# Designing a minibinder against a DUF1822 family protein

A tryptophan sits among the strands of this target, a DUF1822 family protein from Cyanophyceae, with phenylalanines nearby and acidic residues around them. The binder is a 91-residue minibinder that meets this surface with its second and third helices.

Target sequence: MVETRTWRRGSGLIDWTYNLADRHHQIKQLLADGYQRRIWIADKIERLLDALGNFALVQDVTVDTWSGGEDSLAIASWQGAASRLRLVDFLQKTDEVVNIDFTLTLQCATPKTNGKLKELQIESGGSIFFFIELEDEGKLDLNTDTPIWLTFSLDVDIHAPISWGPVRDNTQNARLNGSRLSAFLHRLEQDIPAEFIGVDAPDYQGMVDRYGFFTPSIVGLDAIA

Starting binder: MNKKKEEELIDKLDDPFNIYLEMLKDAIKNSDKDDNKKVRFYLMLIYPRLYRFYIRIKAYNDDEDFKEFLKKRFLKQLRELRKVFRDYKHK

Here is the predicted structure of the unmutated complex.
């Protein structure tokens, strides 16, 4: 039996992008040293993992290096503290990391017909793409203003008050899940810390900002119905 | 893997790279003065979209040589996009 769902899956439906190293020239000079860079990145990843809070769980992670598969890491099934230690240890010991890609299981809620809430875990509901800009020879690119940055992406629109394809009123789910998303987005800026660069959401223009989704006005809902 | 076979595989994959390259060039063309931050934001949008394209392709193929080819192609495409942005900054 299939329950009626008012939200959809997609790929990169909403992207929030943050910079980690652009405001402090002295930080970029520090990060030119491979040892300092490794320690710094590992610390930022631990802060990122803590920032997830109750919003999401890591599902899997891939770490790619400049040299390719020989020095890469893949944790295809995240096992809590053990996987965290394995990832952090790898990052502290590995030069020339190019990217770290997290797949997230989102922790959400949805209404039940009996008036209670149903806990909902959405596998592969989001991702975090953490990127380190290396130039040829595997050295940090000090000529770019933002050599280390991340993008958080939603691959579902459960947090949006209006879902697309077909158009559906998703206000109940947006209301139930909005505070966890907003809190996570605040923690990204405050706890890593990270500088918000922008949000890209072509199907949700006017409904999303740096801290999540707005509930559309009553007039807006009438126009969609 | 030879160059002709690689090109045939990419043609079948509907690679979005040229679209994204043109978007970046258009952002540069429409950007006045020293608005590097805006152009950089477009570049930062492009990177994860290219990555997701390659991850989707890798998910449908168990050939390790093909996966390595896709990884090298992704890195080459990122370097090309970065060069376009770098050339813009130095004008």
């Amino acid at each position: 039996m299939v329950e009626t769902r008012t939200w959809r899956r997609g790929s990169g439906l909403i992207d929030w992008t943050y910079n980690l190293a652009d405001r402090h020239h002295q930080i970029k000079q520090l990060l030119a040293d491979g040892y300092q860079r490794r320690i710094w990145i590992a610390d930022k990843i631990e802060r990122l993992l803590d920032a997830l809070g109750n919003f999401a769980l890591v599902q899997d992670v891939t770490v790619d290096t400049w040299s390719g598969g020989e020095d890469s890491l893949a944790i295809a099934s995240w096992q809590g503290a053990a996987s965290r230690l394995r990832l952090v240890d790898f990052l502290q010991k590995t030069d020339e990391v190019v990217n770290i890609d997290f797949t997230l299981t989102l922790q959400c809620a949805t209404p039940k017909t009996n008036g209670k809430l149903k806990e909902l875990q959405i596998e592969s509901g989001g991702s975090i793409f953490f990127f380190i800009e290396l130039e040829d020879e595997g050295k940090l690119d000090l000529n770019t203003d933002t050599p280390i940055w991340l993008t958080f992406s939603l691959d579902v629109d459960i947090h949006a008050p209006i879902s697309w394809g077909p158009v559906r009123d998703n206000t109940q789910n947006a209301r139930l899940n909005g505070s966890r998303l907003s809190a996570f987005l605040h923690r990204l800026e405050q706890d890593i810390p990270a500088e918000f660069i922008g949000v890209d959401a072509p199907d949700y223009q006017g409904m999303v900002d740096r801290y999540g989704f707005f509930t559309p006005s009553i007039v807006g809902l009438d126009a969609i119905a | 893997m030879n160059k002709k076979k690689e090109e045939e595989l990419i043609d079948k994959l509907d690679d979005p790279f040229n679209i994204y390259l043109e978007m970046l060039k258009d952002a540069i063309k429409n950007s006045d003065k020293d608005d590097n931050k805006k152009v950089r934001f477009y570049l930062m949008l492009i990177y994860p979209r290219l990555y997701r394209f390659y991850i989707r392709i890798k998910a449908y193929n168990d050939d390790e040589d093909f996966k390595e080819f896709l990884k090298k192609r992704f890195l080459k495409q990122l370097r090309e996009l970065r060069k376009v942005f770098r050339d813009y900054k130095h004008k």

All structures and binding changes here are computed predictions, not measurements. Each step makes substitutions in the binder and compares the result with the working design, the best so far.

## Step 1: arginine 52 to tyrosine, glutamate 68 to leucine

Q: Does this variant show enhanced predicted affinity over the working design?

A: No, diminished, and its placement is uncertain. Arg52, on helix 2, forms a salt bridge with target Asp15 and a hydrogen bond with Ser153, while Glu68, on helix 3, only grazes target Gly69. Losing the arginine's charge is the likelier cause, though the substitutions are not separated.

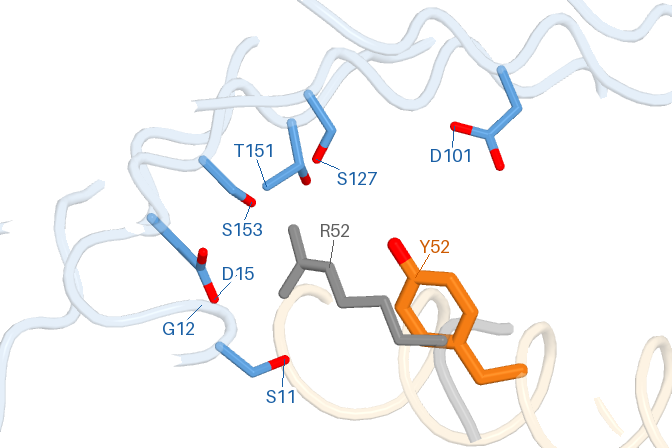
Arginine 52 to tyrosine near target Asp15 and Ser153, with the old side chain gray, the new one orange and target residues blue. Only one of the repeated predictions is pictured each time, with dashes for its possible hydrogen bonds; the text counts only contacts that most of the models share.

## Step 2: tyrosine 47 to methionine

Q: Is this substitution predicted to improve, impair or maintain binding?

A: It is predicted to impair binding severely, leaving no reliable pose. Tyr47, on helix 2, rests against target Phe131, Glu133 and Trp149. A flexible methionine probably cannot replace a flat ring among these aromatic neighbours.

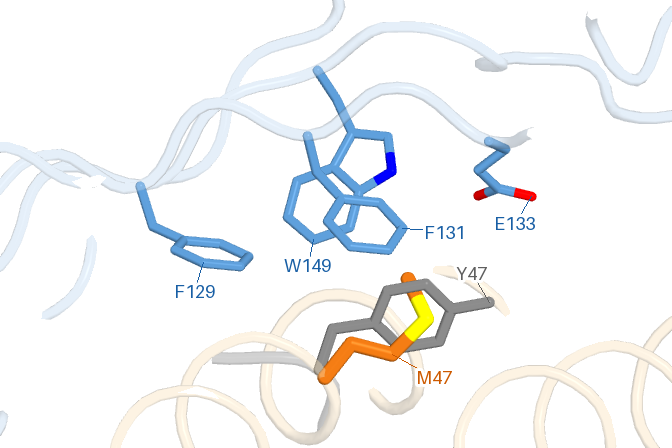
Tyrosine 47 to methionine beside target Phe131, Glu133 and Trp149.

## Step 3: arginine 40 to leucine, arginine 79 to histidine

Q: Would these substitutions disrupt predicted binding?

A: Yes, badly, and the binder cannot be placed with confidence. Arg40, on helix 2, pairs with target Glu133 and hydrogen-bonds to Thr146, including its backbone. Arg79, on helix 3, lies against target Trp66 and pairs with Asp136. Leucine and a mostly neutral histidine are poor partners for acids, so either could contribute.

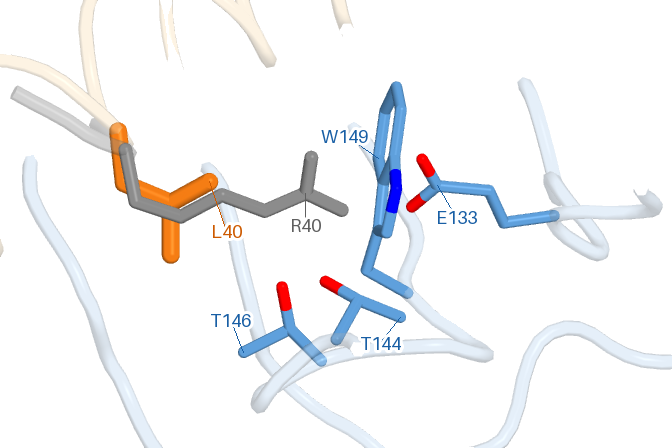
Arginine 40 to leucine near target Glu133 and Thr146.

## Step 4: isoleucine 55 to lysine, arginine 79 to leucine

Q: Is predicted binding lower or higher after these substitutions?

A: Higher, and this becomes the working design. Ile55, on helix 2, has no lasting target contact, whereas lysine forms salt bridges with target Asp60 and Asp101 and a hydrogen bond with Thr103. Leu79 gives up the salt bridge to target Asp136 but still sits against it and Trp66. Binder Lys71 loses its packing with target Gly68. The new charge pairing plausibly helps, although neither substitution is tested alone.

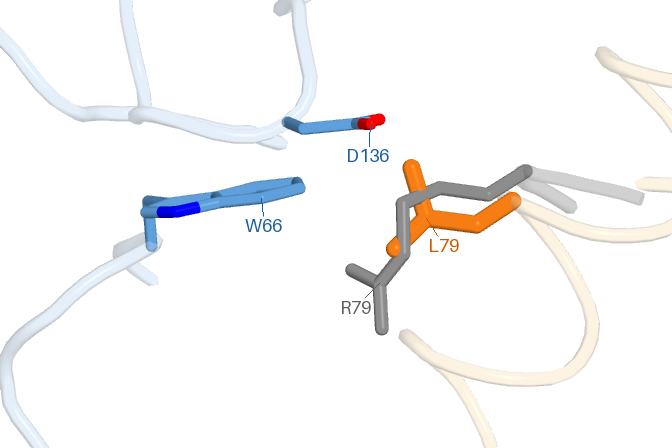
Arginine 79 to leucine beside target Trp66 and Asp136.

## Step 5: arginine 52 to tryptophan, leucine 79 to alanine

Q: Does computed binding rise after these substitutions?

A: No, it falls sharply, with no dependable pose. Bulky tryptophan replaces the arginine that hydrogen-bonds to target Ser153, and alanine is probably too short to cover target Trp66 as leucine does. Either could be responsible.

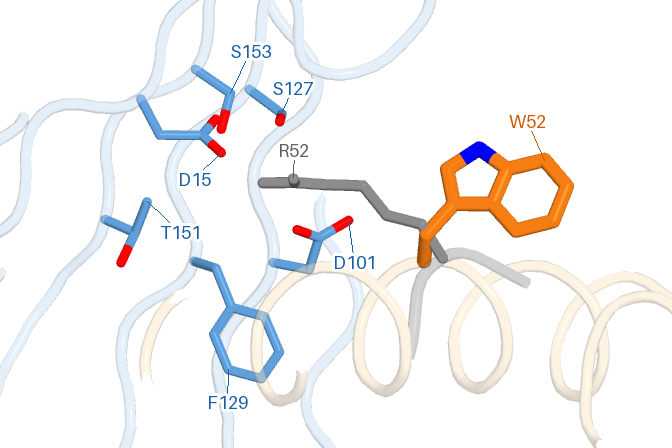
Arginine 52 to tryptophan near target Asp15 and Ser153, with the variant laid onto the earlier design's pose.

## Step 6: leucine 75 to phenylalanine

Q: Is it true that this substitution would leave predicted binding unaffected?

A: No, it would drop. Leu75, on helix 3, lightly touches target Thr65, Trp66 and Val98, while phenylalanine only brushes Glu70. Binder Arg40 and Tyr51 gain hydrogen bonds, and Tyr47 trades target Trp149 for Phe129. Binder Pro48 loses target Thr151, and Arg52 loses Ser153. The larger ring seems to unsettle helix 2 without finding a good seat itself.

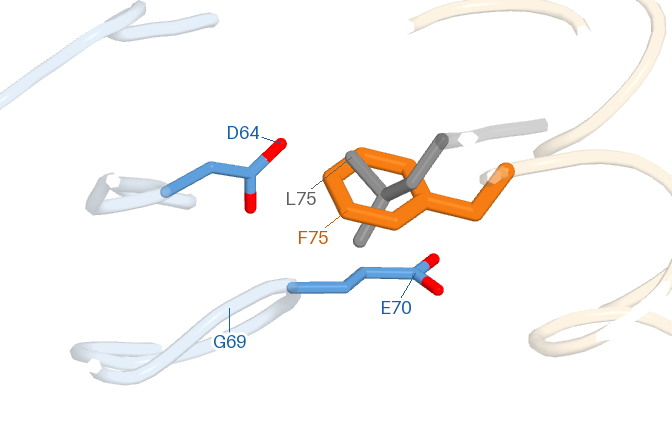
Leucine 75 to phenylalanine near target Asp64, Gly69 and Glu70, with the old binder laid onto the new pose.

## Step 7: phenylalanine 41 to glutamine, methionine 44 to tryptophan

Q: Does this variant show enhanced predicted affinity?

A: No, greatly diminished, and its position is unresolved. Both residues are on helix 2. Phe41 covers target Thr17 and the strand from Ile197 to Asp200, and Met44 fits against target Thr17, Trp149 and Ile197. Glutamine offers less nonpolar surface, and tryptophan may be too large.

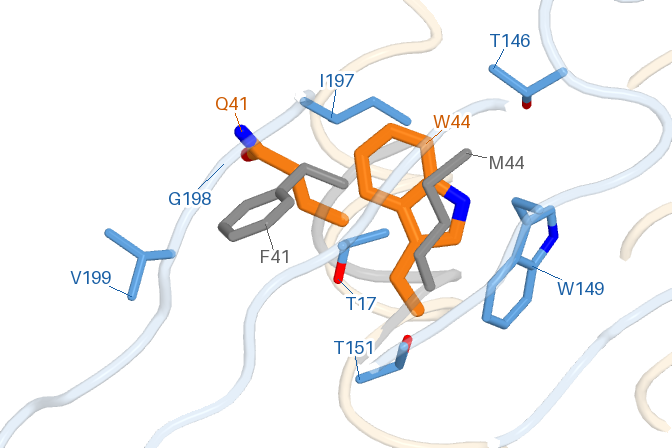
Methionine 44 to tryptophan and phenylalanine 41 to glutamine near target Thr17, Trp149 and Ile197.

## Step 8: lysine 71 to isoleucine

Q: Is this substitution expected to improve, impair or maintain binding?

A: It is expected to impair binding. Lys71, on helix 3, hydrogen-bonds to target Ser72, while isoleucine makes no persistent contact. The binder shifts, gaining hydrogen bonds elsewhere, but its Arg49, Lys55 and Leu78 lose their links to target Asp200, Thr103 and Phe131 respectively. The lysine may help hold the binder in register.

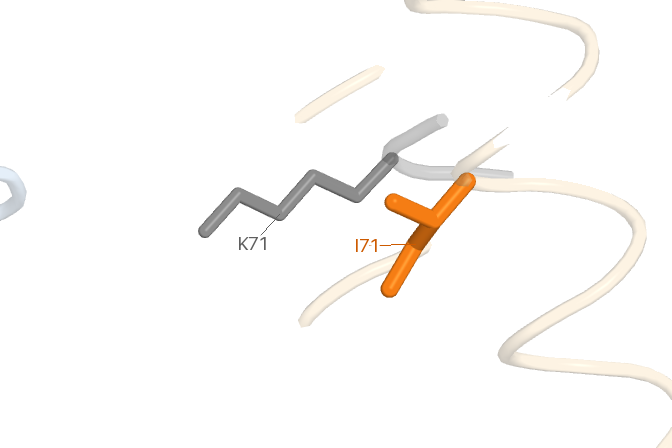
Lysine 71 to isoleucine, with the old binder laid onto the new pose and no target residue close enough to draw.

## Step 9: methionine 44 to proline

Q: Would this substitution disrupt modelled binding?

A: Yes, severely, and no convincing pose emerges. Besides packing against target Thr17, Trp149 and Ile197, Met44 hydrogen-bonds through its backbone to Thr151. Proline lacks methionine's reach and may also distort the helix.

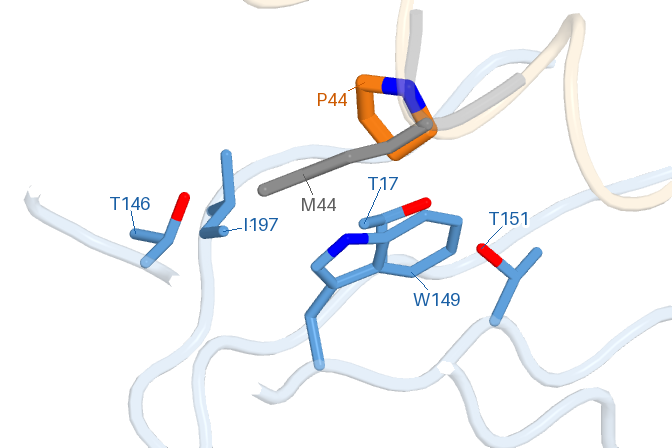
Methionine 44 to proline near target Trp149 and Thr151, with the variant laid onto the earlier design's pose.

## Step 10: arginine 52 to glutamate, arginine 86 to leucine

Q: Is predicted binding lower or higher with this pair?

A: Much lower, with the docking uncertain. Glutamate replaces the partner of target Ser153 and would bring negative charge near Asp15. On helix 3, leucine cannot keep Arg86's salt bridge to target Glu135. Both substitutions remove positive charge facing an acidic surface, which probably hurts.

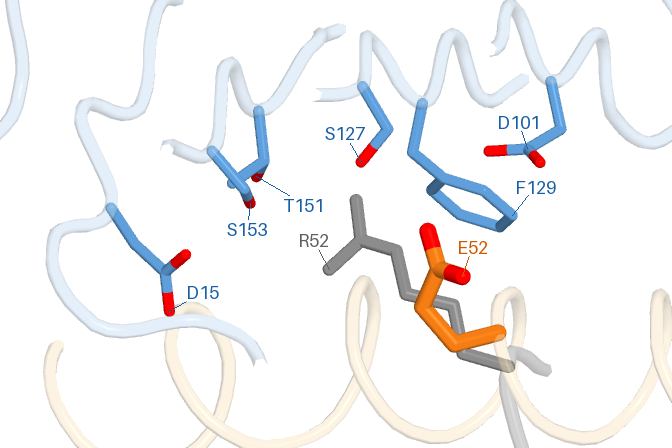
Arginine 52 to glutamate near target Asp15 and Ser153, with the variant laid onto the earlier design's pose.

## Step 11: arginine 40 to phenylalanine, proline 48 to lysine

Q: Does predicted binding rise with these substitutions?

A: No, it falls steeply, and the pose is unreliable. Phenylalanine cannot reproduce Arg40's polar bonds to target Glu133 and Thr146. Pro48, on helix 2, nestles against target Phe129, Trp149 and Thr151, where lysine would likely bury a charge.

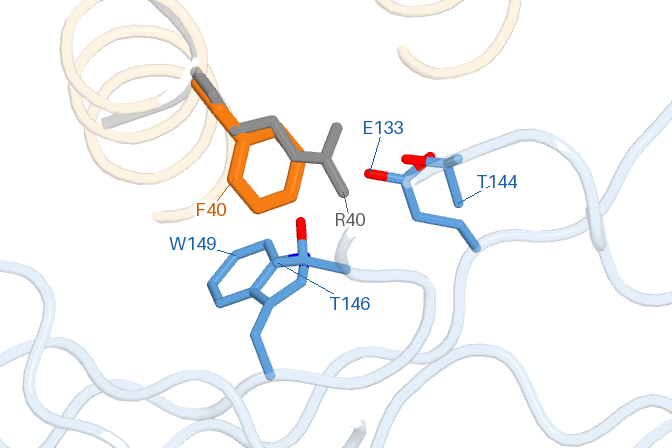
Arginine 40 to phenylalanine near target Glu133 and Thr146.

## Step 12: phenylalanine 41 to histidine, arginine 52 to tyrosine

Q: Is it true that this pair would leave computed binding unaffected?

A: No, it would drop a long way, leaving the placement in doubt. Histidine offers a smaller, more polar ring to the target strand around Ile197, and tyrosine again displaces the arginine at target Ser153. Their separate effects are unknown.

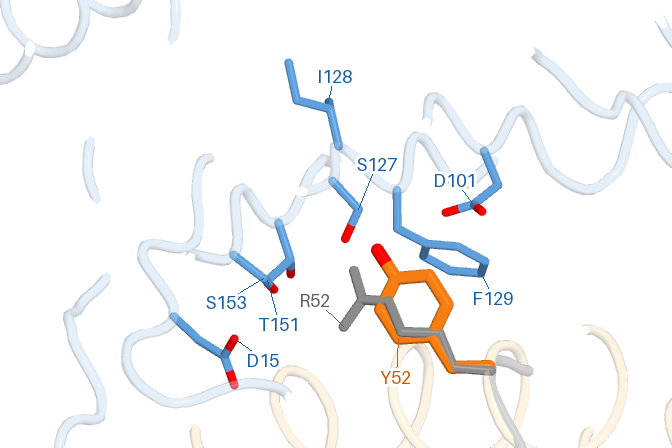
Arginine 52 to tyrosine near target Asp15 and Ser153, with the variant laid onto the earlier design's pose.

## Step 13: arginine 52 to valine, glutamate 64 to lysine

Q: Does this variant show enhanced affinity in the predictions?

A: No, much diminished, with no trustworthy pose. Valine cannot hydrogen-bond to target Ser153 through its side chain. Binder Glu64, on helix 3, has no regular target contact, so suspicion falls on losing Arg52, though this is not isolated.

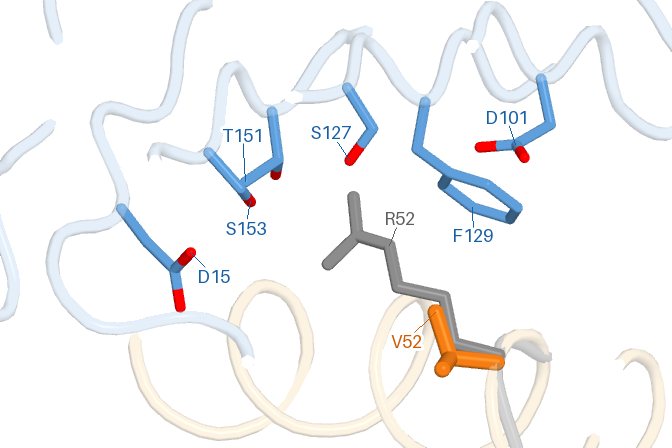
Arginine 52 to valine near target Asp15 and Ser153, with the variant laid onto the earlier design's pose.

## Step 14: glutamate 68 to aspartate

Q: Is this substitution predicted to improve, impair or maintain binding?

A: It is predicted to improve binding, and Asp68 joins the working design. Glutamate leans against target Gly69, whereas aspartate hydrogen-bonds to its backbone. Binder Arg86 also gains a salt bridge with target Asp141. The shorter side chain may position the same acidic group better against this glycine-rich loop.

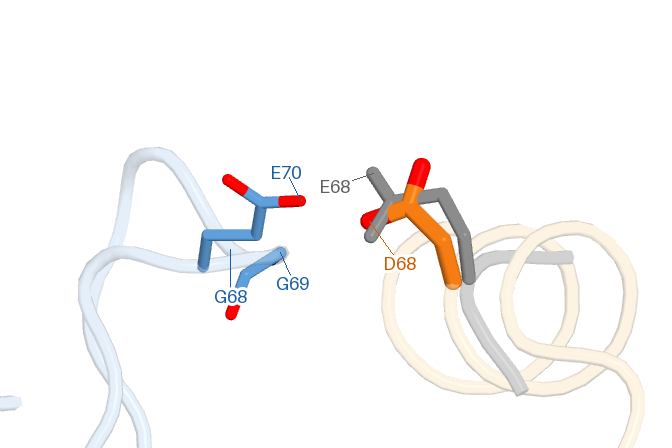
Glutamate 68 to aspartate beside target Gly68, Gly69 and Glu70.

## Step 15: leucine 45 to valine, lysine 89 to arginine

Q: Would these substitutions disrupt predicted binding?

A: Yes, heavily. On helix 2, valine keeps Leu45's contact with target Asp200 and adds Asp15. On helix 3, residue 89 switches its salt bridge from target Asp145 to Asp141. The binder shifts, and despite gains at its positions 40, 41 and 44, Tyr47, Arg52 and Lys55 lose their links to target Trp149, Asp15 and Thr103 respectively. These losses may explain why such conservative substitutions fare so poorly.

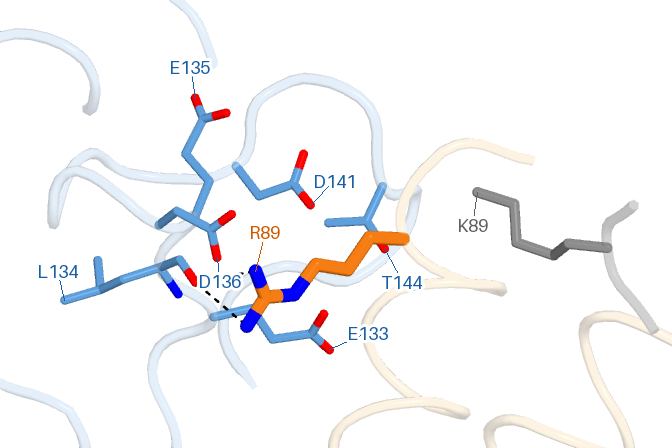
Lysine 89 to arginine near target Glu135 and Asp141, with the old binder laid onto the new pose.

## Step 16: lysine 55 to valine, arginine 86 to aspartate

Q: Is modelled binding lower or higher after these substitutions?

A: Far lower. Valine loses Lys55's salt bridge to target Asp101 and hydrogen bond to Thr103. Arg86 pairs with target Glu135 and Asp141, whereas aspartate puts a like charge near Asp141. Lost attraction and new repulsion may both contribute.

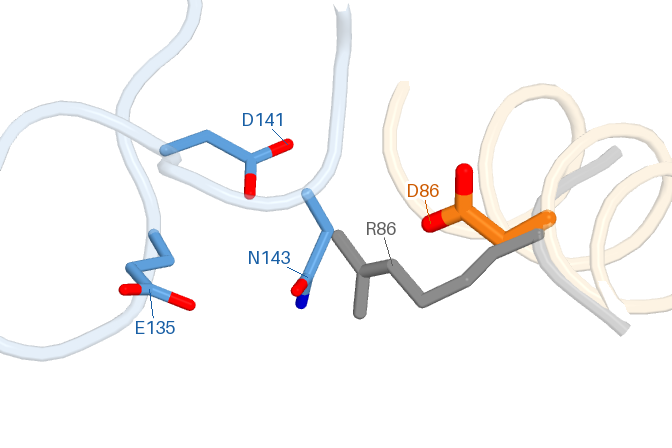
Arginine 86 to aspartate near target Glu135, Asp141 and Asn143.

## Step 17: proline 48 to valine, tyrosine 51 to phenylalanine

Q: Does predicted binding rise after this pair?

A: Yes, it rises, and both substitutions are kept. In the working design Pro48 packs only against target Phe129, while valine also reaches Phe131, Trp149 and Thr151. Phe51, also on helix 2, keeps tyrosine's contacts with target Asp101 and Phe129 and adds Asn99 and Phe131. Binder Arg52, Lys55 and Arg86 gain packing, while Met44 and Leu78 lose some and Lys55 loses its bond to target Thr103. Fuller nonpolar coverage of the aromatic patch is a plausible cause, but the credit cannot be divided.

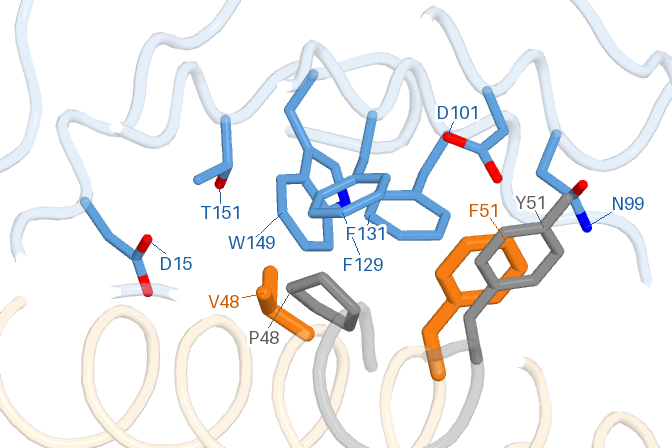
Tyrosine 51 to phenylalanine and proline 48 to valine against target Phe129, Phe131 and Trp149.

## The resulting design

The best design overall carries Val48, Phe51, Lys55, Asp68 and Leu79. It is predicted to bind far better than the starting binder, with a confidently modelled interface.

Final binder: MNKKKEEELIDKLDDPFNIYLEMLKDAIKNSDKDDNKKVRFYLMLIYVRLFRFYKRIKAYNDDEDFKDFLKKRFLKQLLELRKVFRDYKHK

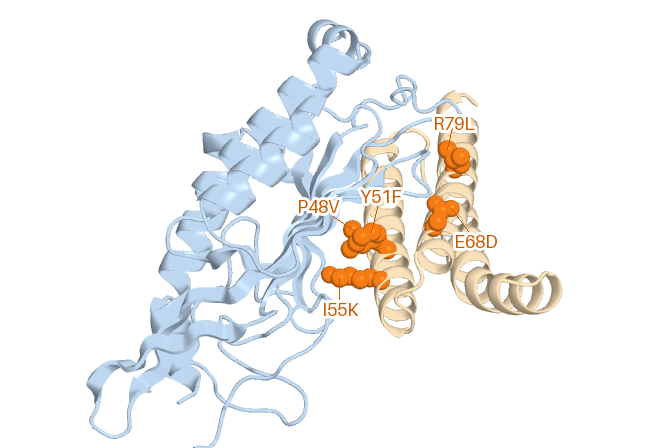
The whole final complex, with the target pale blue, the binder pale orange and side chains that differ from the start as orange spheres.

## What this target wants

The predictions favor a nonpolar face on binder helix 2, laid across target Phe129, Phe131, Trp149 and the Ile197 strand. That means aromatic rings at binder positions 41, 47 and 51, methionine at 44, and leucine and valine at 45 and 48.

Around this core they favor positive charge. Binder Arg40 and Arg82 meet target Glu133, Arg49 meets Asp200, Arg52 meets Asp15, Lys55 meets Asp101, Arg86 meets Glu135 and Asp141, and Lys89 meets Asp145. Near the target's Trp66 loop, they favor leucines at binder positions 75 and 79, lysine at 71 and aspartate at 68.

Single substitutions argue against methionine at binder position 47, proline at 44, phenylalanine at 75 and isoleucine at 71. Evidence from paired substitutions is less direct, but it argues against replacing Arg40, Phe41 or Arg52, putting charge into the aromatic patch, or facing the target's acids with more acid.